Designing a minibinder against galectin

The target is a galectin from Amniota, possibly a single domain of it.

Target sequence: CSQNWTAPPFCNQGQRPHPASLSLISFISFNSLSACFFSLFPRFHINLKAGQDIALHINPRGQEQIVVRNSFLNGSWGPEERELPFNPFQPGQYFELSIRCGNHRFKVYVNGQPFFNYAHRYRNFPQIDTLQIDGDVVLSYIQC

Starting binder sequence: MSFVFFNNLNGDGLERISLYLTDYGTTGNKEEIKEFIRRIKEIIEIKKKRLSYLPKSGANSEEIRIMRRILTELYMALDVLEDELD

Computed backbone of the complex, before any changes:
Amino acid sequence: CSQNWTAPPFCNQGQRPHPASLSLISFISFNSLSACFFSLFPRFHINLKAGQDIALHINPRGQEQIVVRNSFLNGSWGPEERELPFNPFQPGQYFELSIRCGNHRFKVYVNGQPFFNYAHRYRNFPQIDTLQIDGDVVLSYIQC
Amino acid sequence: MSFVFFNNLNGDGLERISLYLTDYGTTGNKEEIKEFIRRIKEIIEIKKKRLSYLPKSGANSEEIRIMRRILTELYMALDVLEDELD
């Protein structure tokens, strides 16, 4: 079912988020999302799921200066994608991340800029029904 | 993508593009799509330049967040239109 949680439509500032949280959000269908996060120590992941399959796994590791992307399909991980045009995940800052599910790829944007694309490996992407966010991050806003 | 395009594409002469994206391609010949892409790219550069001039501290925090949201919507619109050309 759809998640219609609508805290303030923009990233809040001056808030003191708690470390580490888990968020699960269900969709009737997934088209795009925008979410605002705060992290003192950005190490977390975002999963777009259909059942036990993870169509897109995004794992920022801010101290290691990498963002790992992968898929978990039929019980196994595929090859990792690690190339980044830049590192948007700085400690102690808010960031806004947006994901659009296109016909051929996910397109991901951060802080008003294109960030990366991810070609579909999970071919039944219209069946994505769950967003999972876990790790050292506080979700302050989401819209989908 | 309806939530992304309704509030932030009606300025800067983007009304016709906003209508196209909202009504799902009712005017979609390739030449018109190319013109929409050109306009969006022009506006993106204007907004990026304005964002680069905003002080990173103090009273400008809200304007920075709004500009980033607008830029995201413009890039999403651009990507939708470019996908239509394929």

All structures here are predicted, and each verdict on binding is computed from them rather than measured.

Trial 1. Do the binder mutations P55K and Y75W improve recognition of the target? Pro55, in helix 2, has no steady target contact, while Tyr75, in helix 3, rests against target Tyr109, Gly112, Gln113 and Pro114.

Result: Yes, predicted recognition improves, and this variant becomes the parent, the best design so far and the base for further mutations. The binder shifts, with Trp75 covering target Tyr109 and Pro114 and hydrogen bonding to the Gly112 backbone. Lys55 makes no steady contact, so the broader ring is the likelier cause, though its effect is not isolated.

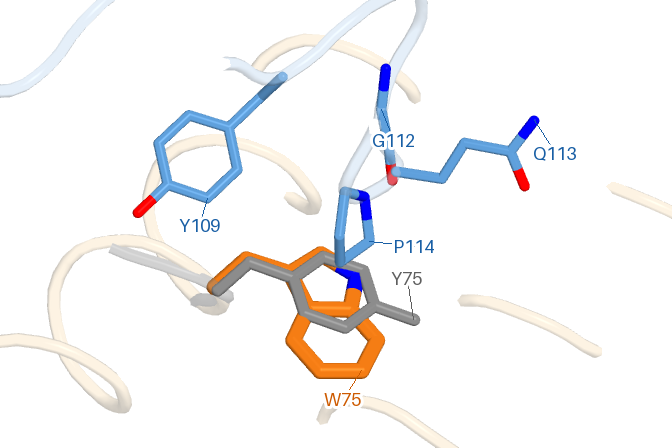
Y75W beside target Tyr109, Gly112, Gln113 and Pro114, with the old side chain gray, the new one orange and target residues blue. In every panel, a dashed line is a polar contact in that particular model; some don't hold up in repeat predictions, and the text doesn't count them.

Trial 2. Do M76L and D79R improve affinity? In helix 3, Met76 touches target Ser98 and Tyr109, while Asp79 forms a salt bridge with target Lys107 and a hydrogen bond with Tyr109.

Result: No, predicted affinity drops sharply, and the parent stays. The variant cannot be placed reliably on the target. Arginine would put a positive charge beside target Lys107, plausibly turning attraction into repulsion, though Leu76 may also contribute.

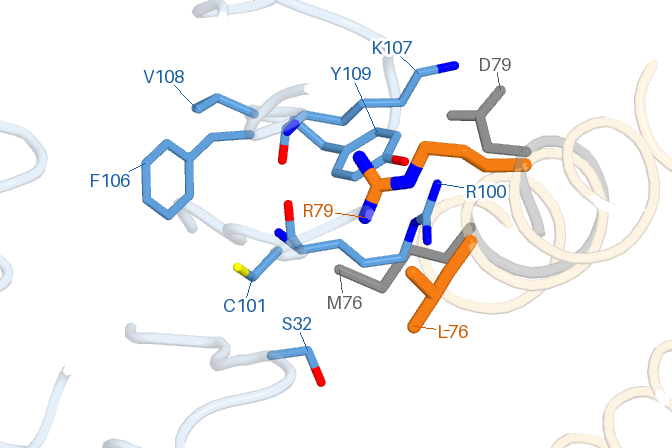
M76L and D79R near target Arg100, Lys107 and Tyr109.

Trial 3. Up, down or flat: binding after V4A, L71K and M76A? Loop residue Val4 has no lasting target contact. In helix 3, Leu71 lies against target Gly112, and Met76 against Ser98 and Tyr109.

Result: Far down in the prediction, so the parent is kept. No dependable pose emerges. Alanine may leave a gap over target Tyr109, and lysine may bring an unpaired charge into a close contact.

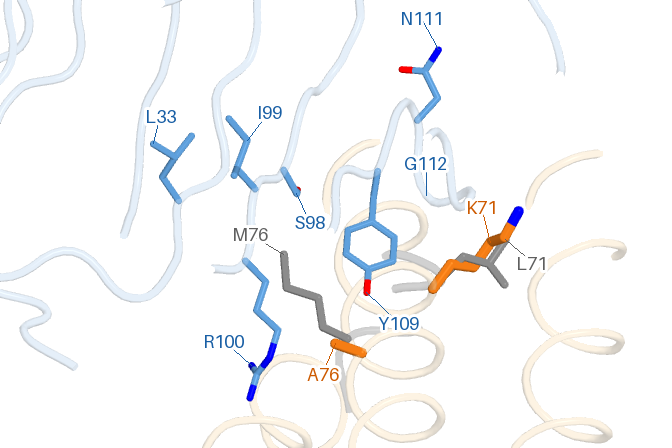
M76A and L71K near target Ser98, Tyr109 and Gly112.

Trial 4. Do L71D and V80I hurt binding? Leu71 meets target Gly112, and Val80, further along helix 3, meets target Arg100.

Result: Yes, they hurt predicted binding badly and are discarded. Asp71 and Ile80 reach the same target residues, but the binder adopts a different pose. Burying aspartate against glycine probably strips water from its charge with no opposite charge to compensate; the bulkier isoleucine could also interfere.

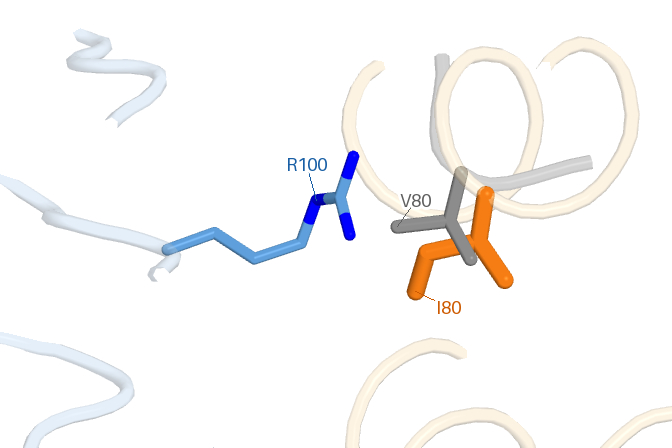
V80I beside target Arg100, with the old binder laid onto the new pose.

Trial 5. Do D79M and V80E confer improved recognition? Asp79 bonds with target Lys107 and Tyr109, and Val80 leans on target Arg100.

Result: No, modelled recognition is much worse, and the parent stands. The binder's placement is uncertain. Methionine cannot form a salt bridge, and an acid one position along apparently does not substitute for Asp79.

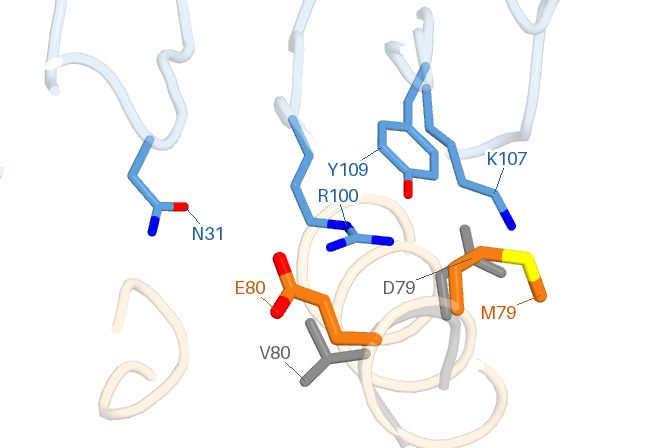
D79M and V80E near target Arg100, Lys107 and Tyr109.

Trial 6. Can you tell whether R68Q and D83E improve affinity? Both sit in helix 3, where Arg68 touches target Asn111 and Gly112, and Asp83 forms salt bridges with target Arg100 and Arg105.

Result: Yes, predicted affinity improves, and both mutations join the parent. In a shifted pose, Gln68 touches target Asn111. Glu83 keeps both bridges, reaches target Gly102 and hydrogen bonds to Asn103, while binder Asp79 gains a bridge to target Arg105. Glutamate's extra methylene may give it better reach, although Gln68 could share the credit.

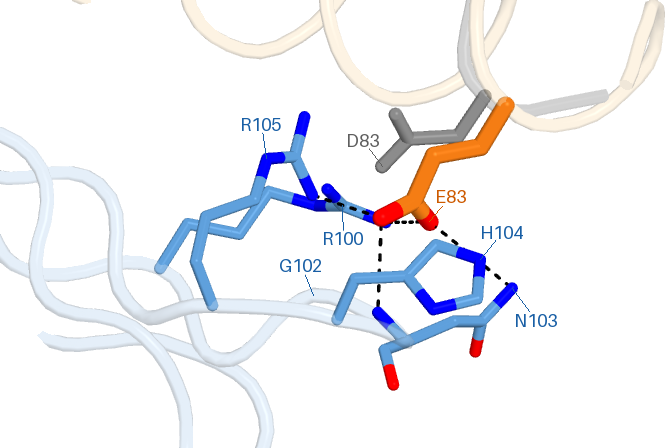
D83E among target Arg100, Gly102, Asn103 and Arg105.

Trial 7. Is binding up, down or flat after S2K, R65K and R69K? Loop residue Ser2 has no steady partner. In helix 3, Arg65 hydrogen bonds to the backbone of target Cys11, while Arg69 bonds to that of target Pro9 and pairs with Glu96.

Result: Down steeply, as computed, leaving the parent unchanged. The binder shifts, Lys65 touching target Tyr94, Lys69 touching target Phe27 and Lys2 remaining free. The backbone bonds and the Glu96 bridge are gone, suggesting that positive charge alone does not replace arginine's forked hydrogen bonding group.

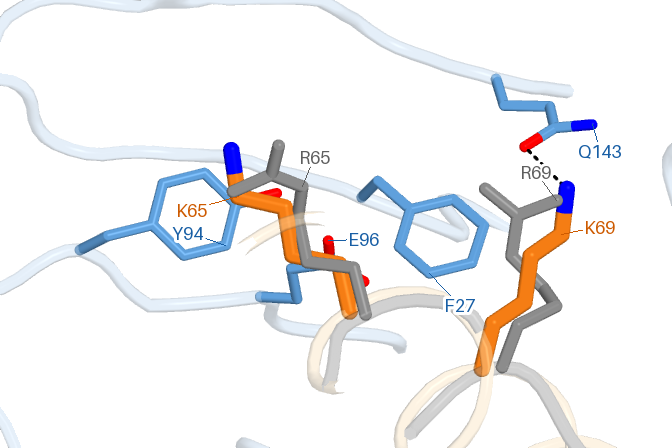
R69K and R65K near target Phe27, Tyr94 and Glu96.

Trial 8. Do R65V and E83Q hurt binding? Arg65 contacts target Cys11 and Asn12, and Glu83 bridges target Arg100 and Arg105 while bonding to Asn103.

Result: Yes, predicted binding suffers, and neither is kept. Val65 touches target Cys11 without a hydrogen bond. Gln83 hydrogen bonds to target Arg100 and the Asn103 backbone but forms no salt bridges. Glutamine has about glutamate's reach, so the missing charge is a likely cost, alongside the bond lost at 65.

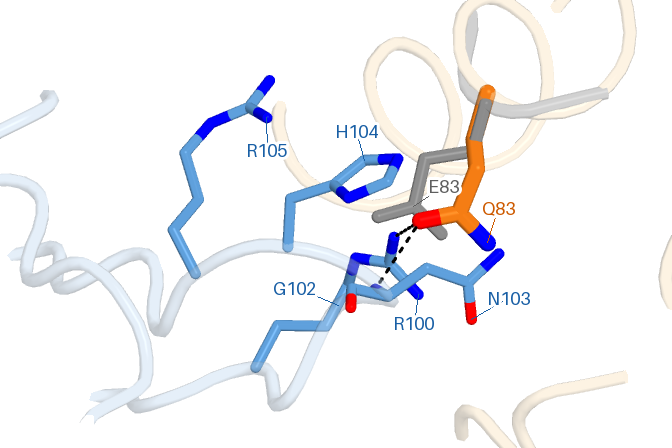
E83Q near target Arg100, Asn103 and Arg105.

Trial 9. Do L71E, M76R and E83D improve recognition? Leu71 sits on target Gly112, Met76 on target Ser32, Ser98 and Tyr109, and Glu83 pairs with target Arg100 and Arg105.

Result: No, predicted recognition worsens greatly, and the parent remains. There is no trustworthy pose to inspect. Earlier parents accommodated Asp83, so the two charges replacing nonpolar side chains are the stronger suspects.

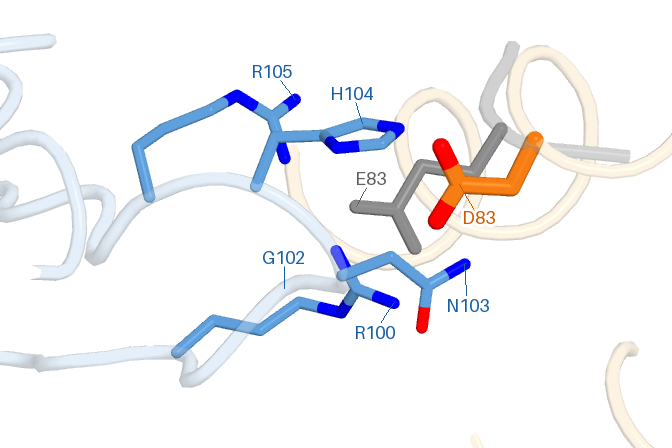
E83D near target Arg100 and Arg105, with the variant laid onto the parent's pose.

Trial 10. Do S18Y, D23E and D86E improve affinity? Ser18 and Asp23 lie in helix 1 and Asp86 ends the binder, all without steady target contacts.

Result: Yes, computed affinity improves, and all three are carried forward. Glu86 forms a salt bridge with target Arg105, Glu23 grazes target His18, and Tyr18 finds no partner. As the pose shifts, binder Arg65 moves from target Cys11 and Asn12 to Tyr94, while target Tyr109 gains contact with binder Thr72 and a hydrogen bond to Asp79. The longer acid at 86 is a plausible cause, but cannot be separated from the others.

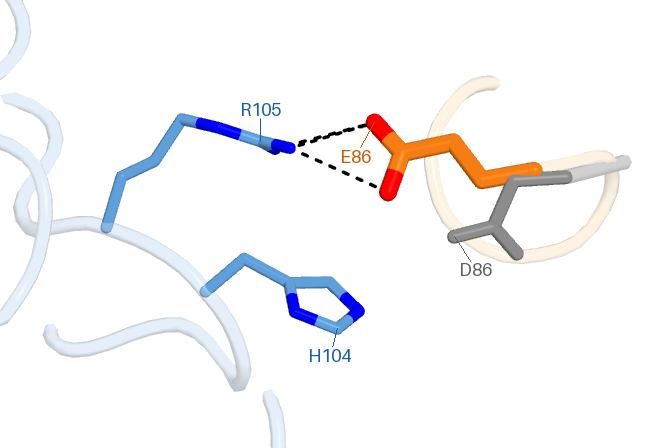
D86E beside target His104 and Arg105.

Trial 11. Up, down or flat: binding after E15L and L54A? Neither Glu15 in helix 1 nor Leu54 in helix 2 touches the target consistently.

Result: Down, by prediction, so the parent stays. Neither new residue engages the target, but the pose shifts and binder Arg65 leaves target Tyr94. Contacts at the mutated positions do not explain the loss.

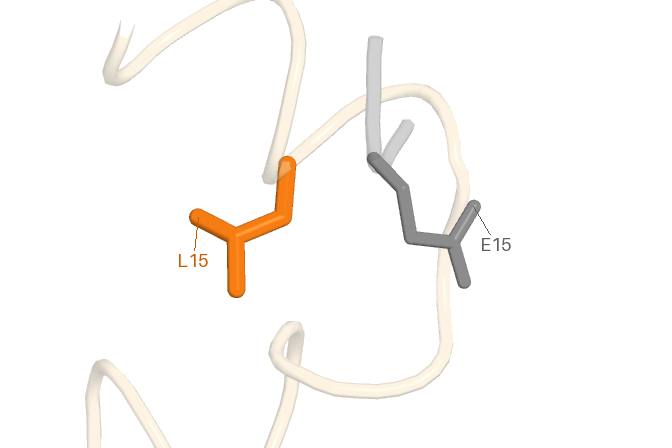
E15L, with no target residue near enough to draw.

Trial 12. Do Q68K and D79N hurt binding? Gln68 lies against target Asn111 and Gly112, and Asp79 bonds with target Lys107 and Tyr109.

Result: Yes, modelled binding suffers severely, and both are dropped. The variant has no reliable pose. Asparagine keeps roughly aspartate's shape without its charge, and earlier parents tolerated a positive residue at 68, so losing the salt bridge at 79 seems the likelier cause.

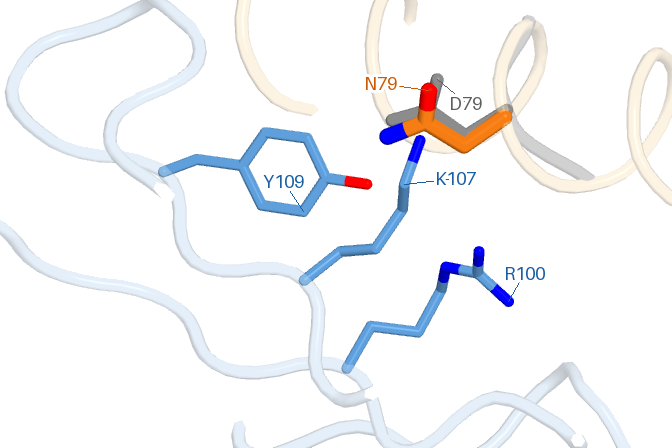
D79N near target Arg100, Lys107 and Tyr109.

Trial 13. Do R65G, R69L and E83I confer improved recognition? Arg65 touches target Tyr94, Arg69 touches target Phe27 and pairs with Glu96, and Glu83 bridges target Arg100 and Arg105.

Result: No, predicted recognition worsens, and the parent is retained. In a different pose, Gly65 has no steady contact, Leu69 meets target Cys36, Glu96 and Tyr141, and Ile83 only brushes target Arg100. The new packing apparently fails to repay the lost salt bridges.

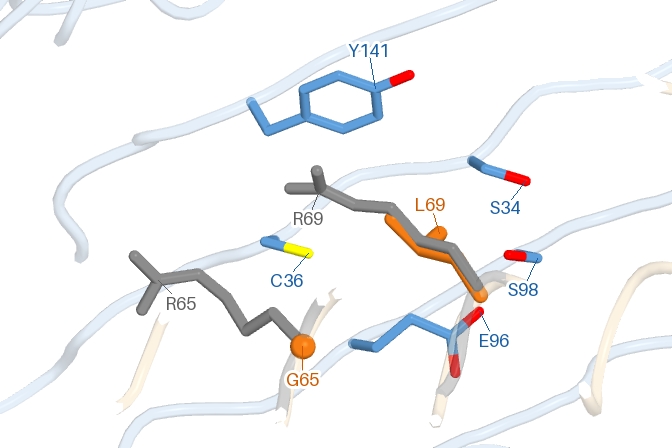
R69L and R65G with target Cys36, Glu96 and Tyr141.

Trial 14. Would you expect F6Y, L21H and D79K to improve affinity? Loop residue Phe6 rests on target Leu22, Leu21 in helix 1 skims target His18 and Pro19, and Asp79 holds target Lys107 and Tyr109.

Result: No, predicted affinity falls a long way, and the parent stands. The new contacts cannot be read with confidence. Lys79 would face target Lys107, and repulsion there would fit the earlier outcome with arginine.

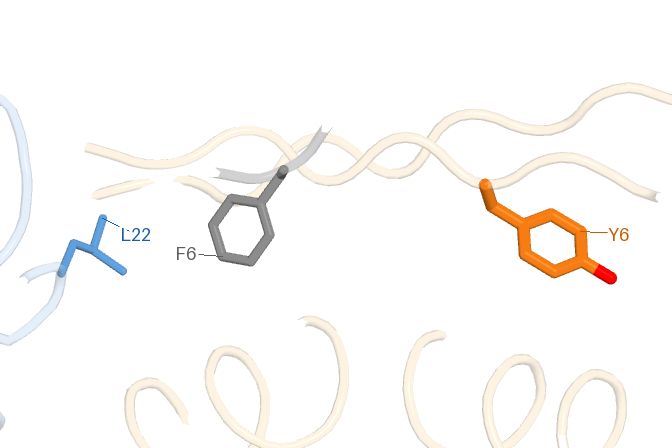
F6Y beside target Leu22, with the variant laid onto the parent's pose.

Trial 15. Is binding up, down or flat after F6Y and E23S? Phe6 contacts target Leu22, and Glu23 just reaches target His18.

Result: Flat in the prediction, so the parent is not replaced. Despite a shift in pose, Tyr6 and Ser23 keep those contacts. The added hydroxyl at 6 seems tolerated, which points to D79K or L21H as the trouble in the previous trial.

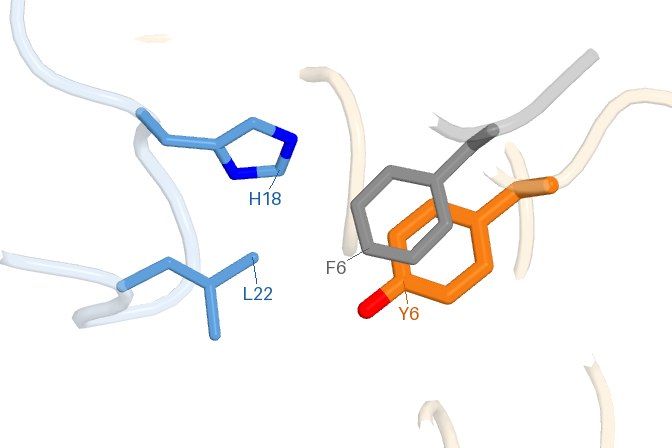
F6Y with target His18 and Leu22.

Trial 16. Do R65I and E83K hurt binding? Arg65 rests on target Tyr94, and Glu83 pairs with target Arg100 and Arg105.

Result: Yes, they greatly hurt computed binding and are set aside. Ile65 still touches target Tyr94, but Lys83 lies near the like charges of target Arg105 and Lys107. Repulsion probably drives the accompanying shift, in which binder Glu86 loses its bridge and Asp79 trades its bond to target Tyr109 for a bridge to Arg100.

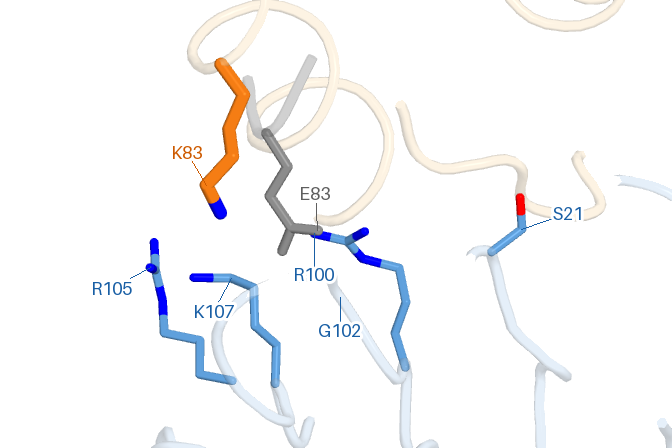
E83K among target Arg100, Arg105 and Lys107.

Trial 17. Do R65Y, E83D and E86Q improve recognition? Arg65 touches target Tyr94, Glu83 bridges target Arg100 and Arg105, and Glu86 also pairs with Arg105.

Result: No, modelled recognition worsens, and the parent is kept. The binder sits differently, with Tyr65 against target Phe10 and Glu96. Asp83 retains both bridges, but Gln86 has no steady contact. Losing the terminal bridge may matter, though any of the three could alter the pose.

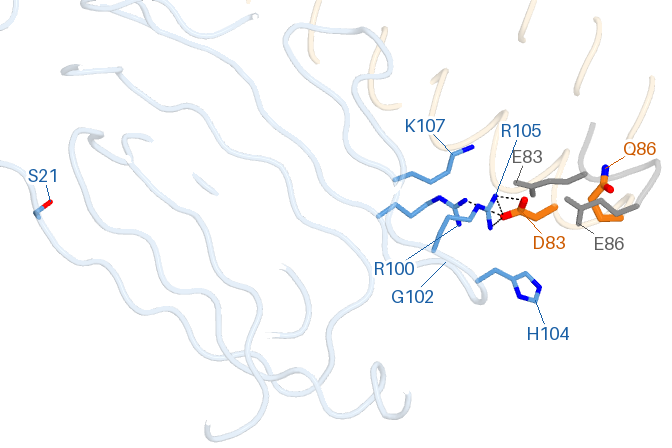
E83D and E86Q near target Arg100, His104 and Arg105.

Trial 18. Do Y24L and L71E improve affinity? Loop residue Tyr24 lightly touches target Pro17, and Leu71 lies on target Gly112.

Result: No, predicted affinity drops heavily, and neither is adopted. Leu24 has no steady contact, Glu71 stays against target Gly112, and in the shifted pose binder Trp75 loses its hydrogen bond to that glycine. As with Asp71, an unpaired charge probably suits this spot poorly.

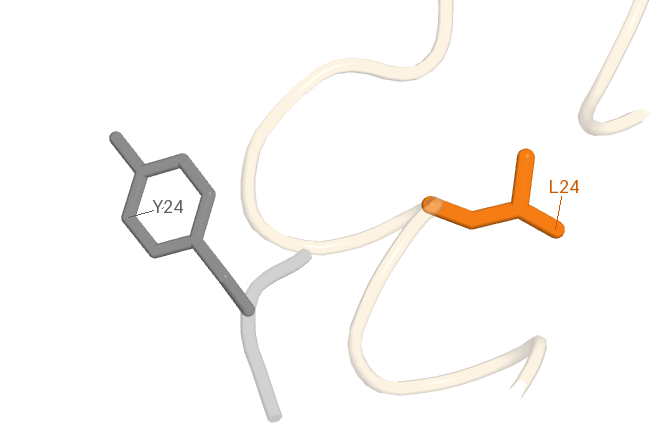
Y24L, with no target residue close enough to show.

The best design overall comes from trial 10 and carries S18Y, D23E, P55K, R68Q, Y75W, D83E and D86E. Its predicted binding is far better than the starting design's, and its interface is modelled with confidence.

Final binder sequence: MSFVFFNNLNGDGLERIYLYLTEYGTTGNKEEIKEFIRRIKEIIEIKKKRLSYLKKSGANSEEIRIMQRILTELWMALDVLEEELE

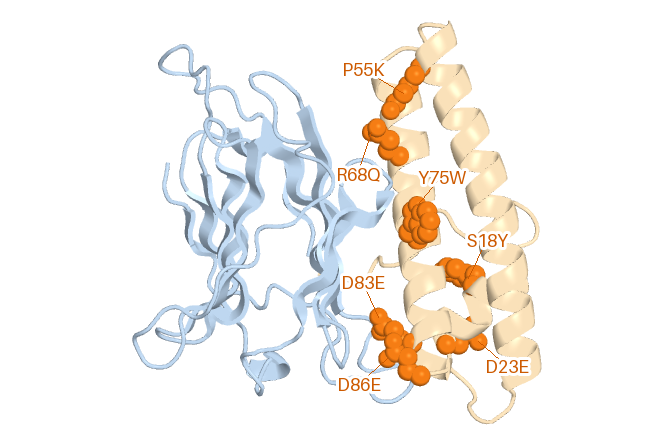
The final complex, with the target pale blue, the binder pale orange and side chains that differ from the start as orange spheres.

The predictions favor a binder that works mainly through helix 3 and offers acids to the target's basic patch: Asp79 for target Lys107 and Tyr109, Glu83 for target Arg100 and Arg105, and the terminal Glu86 for Arg105. Mid-helix, they favor uncharged packing, with binder Leu71, Thr72, Trp75 and Met76 covering the surface around target Tyr109, Gly112 and Pro114, and Val80 against target Leu22 and Arg100. Earlier in the helix, they favor keeping Arg69 opposite target Glu96 and Arg65 by target Tyr94.

They disfavor removing or reversing the charge at binder positions 79 and 83, placing a charge of either sign at 71 and, less clearly, replacing Met76. Every trial combines mutations, so these preferences are inferences, firmest where a pattern recurs, as at 71, 79 and 83.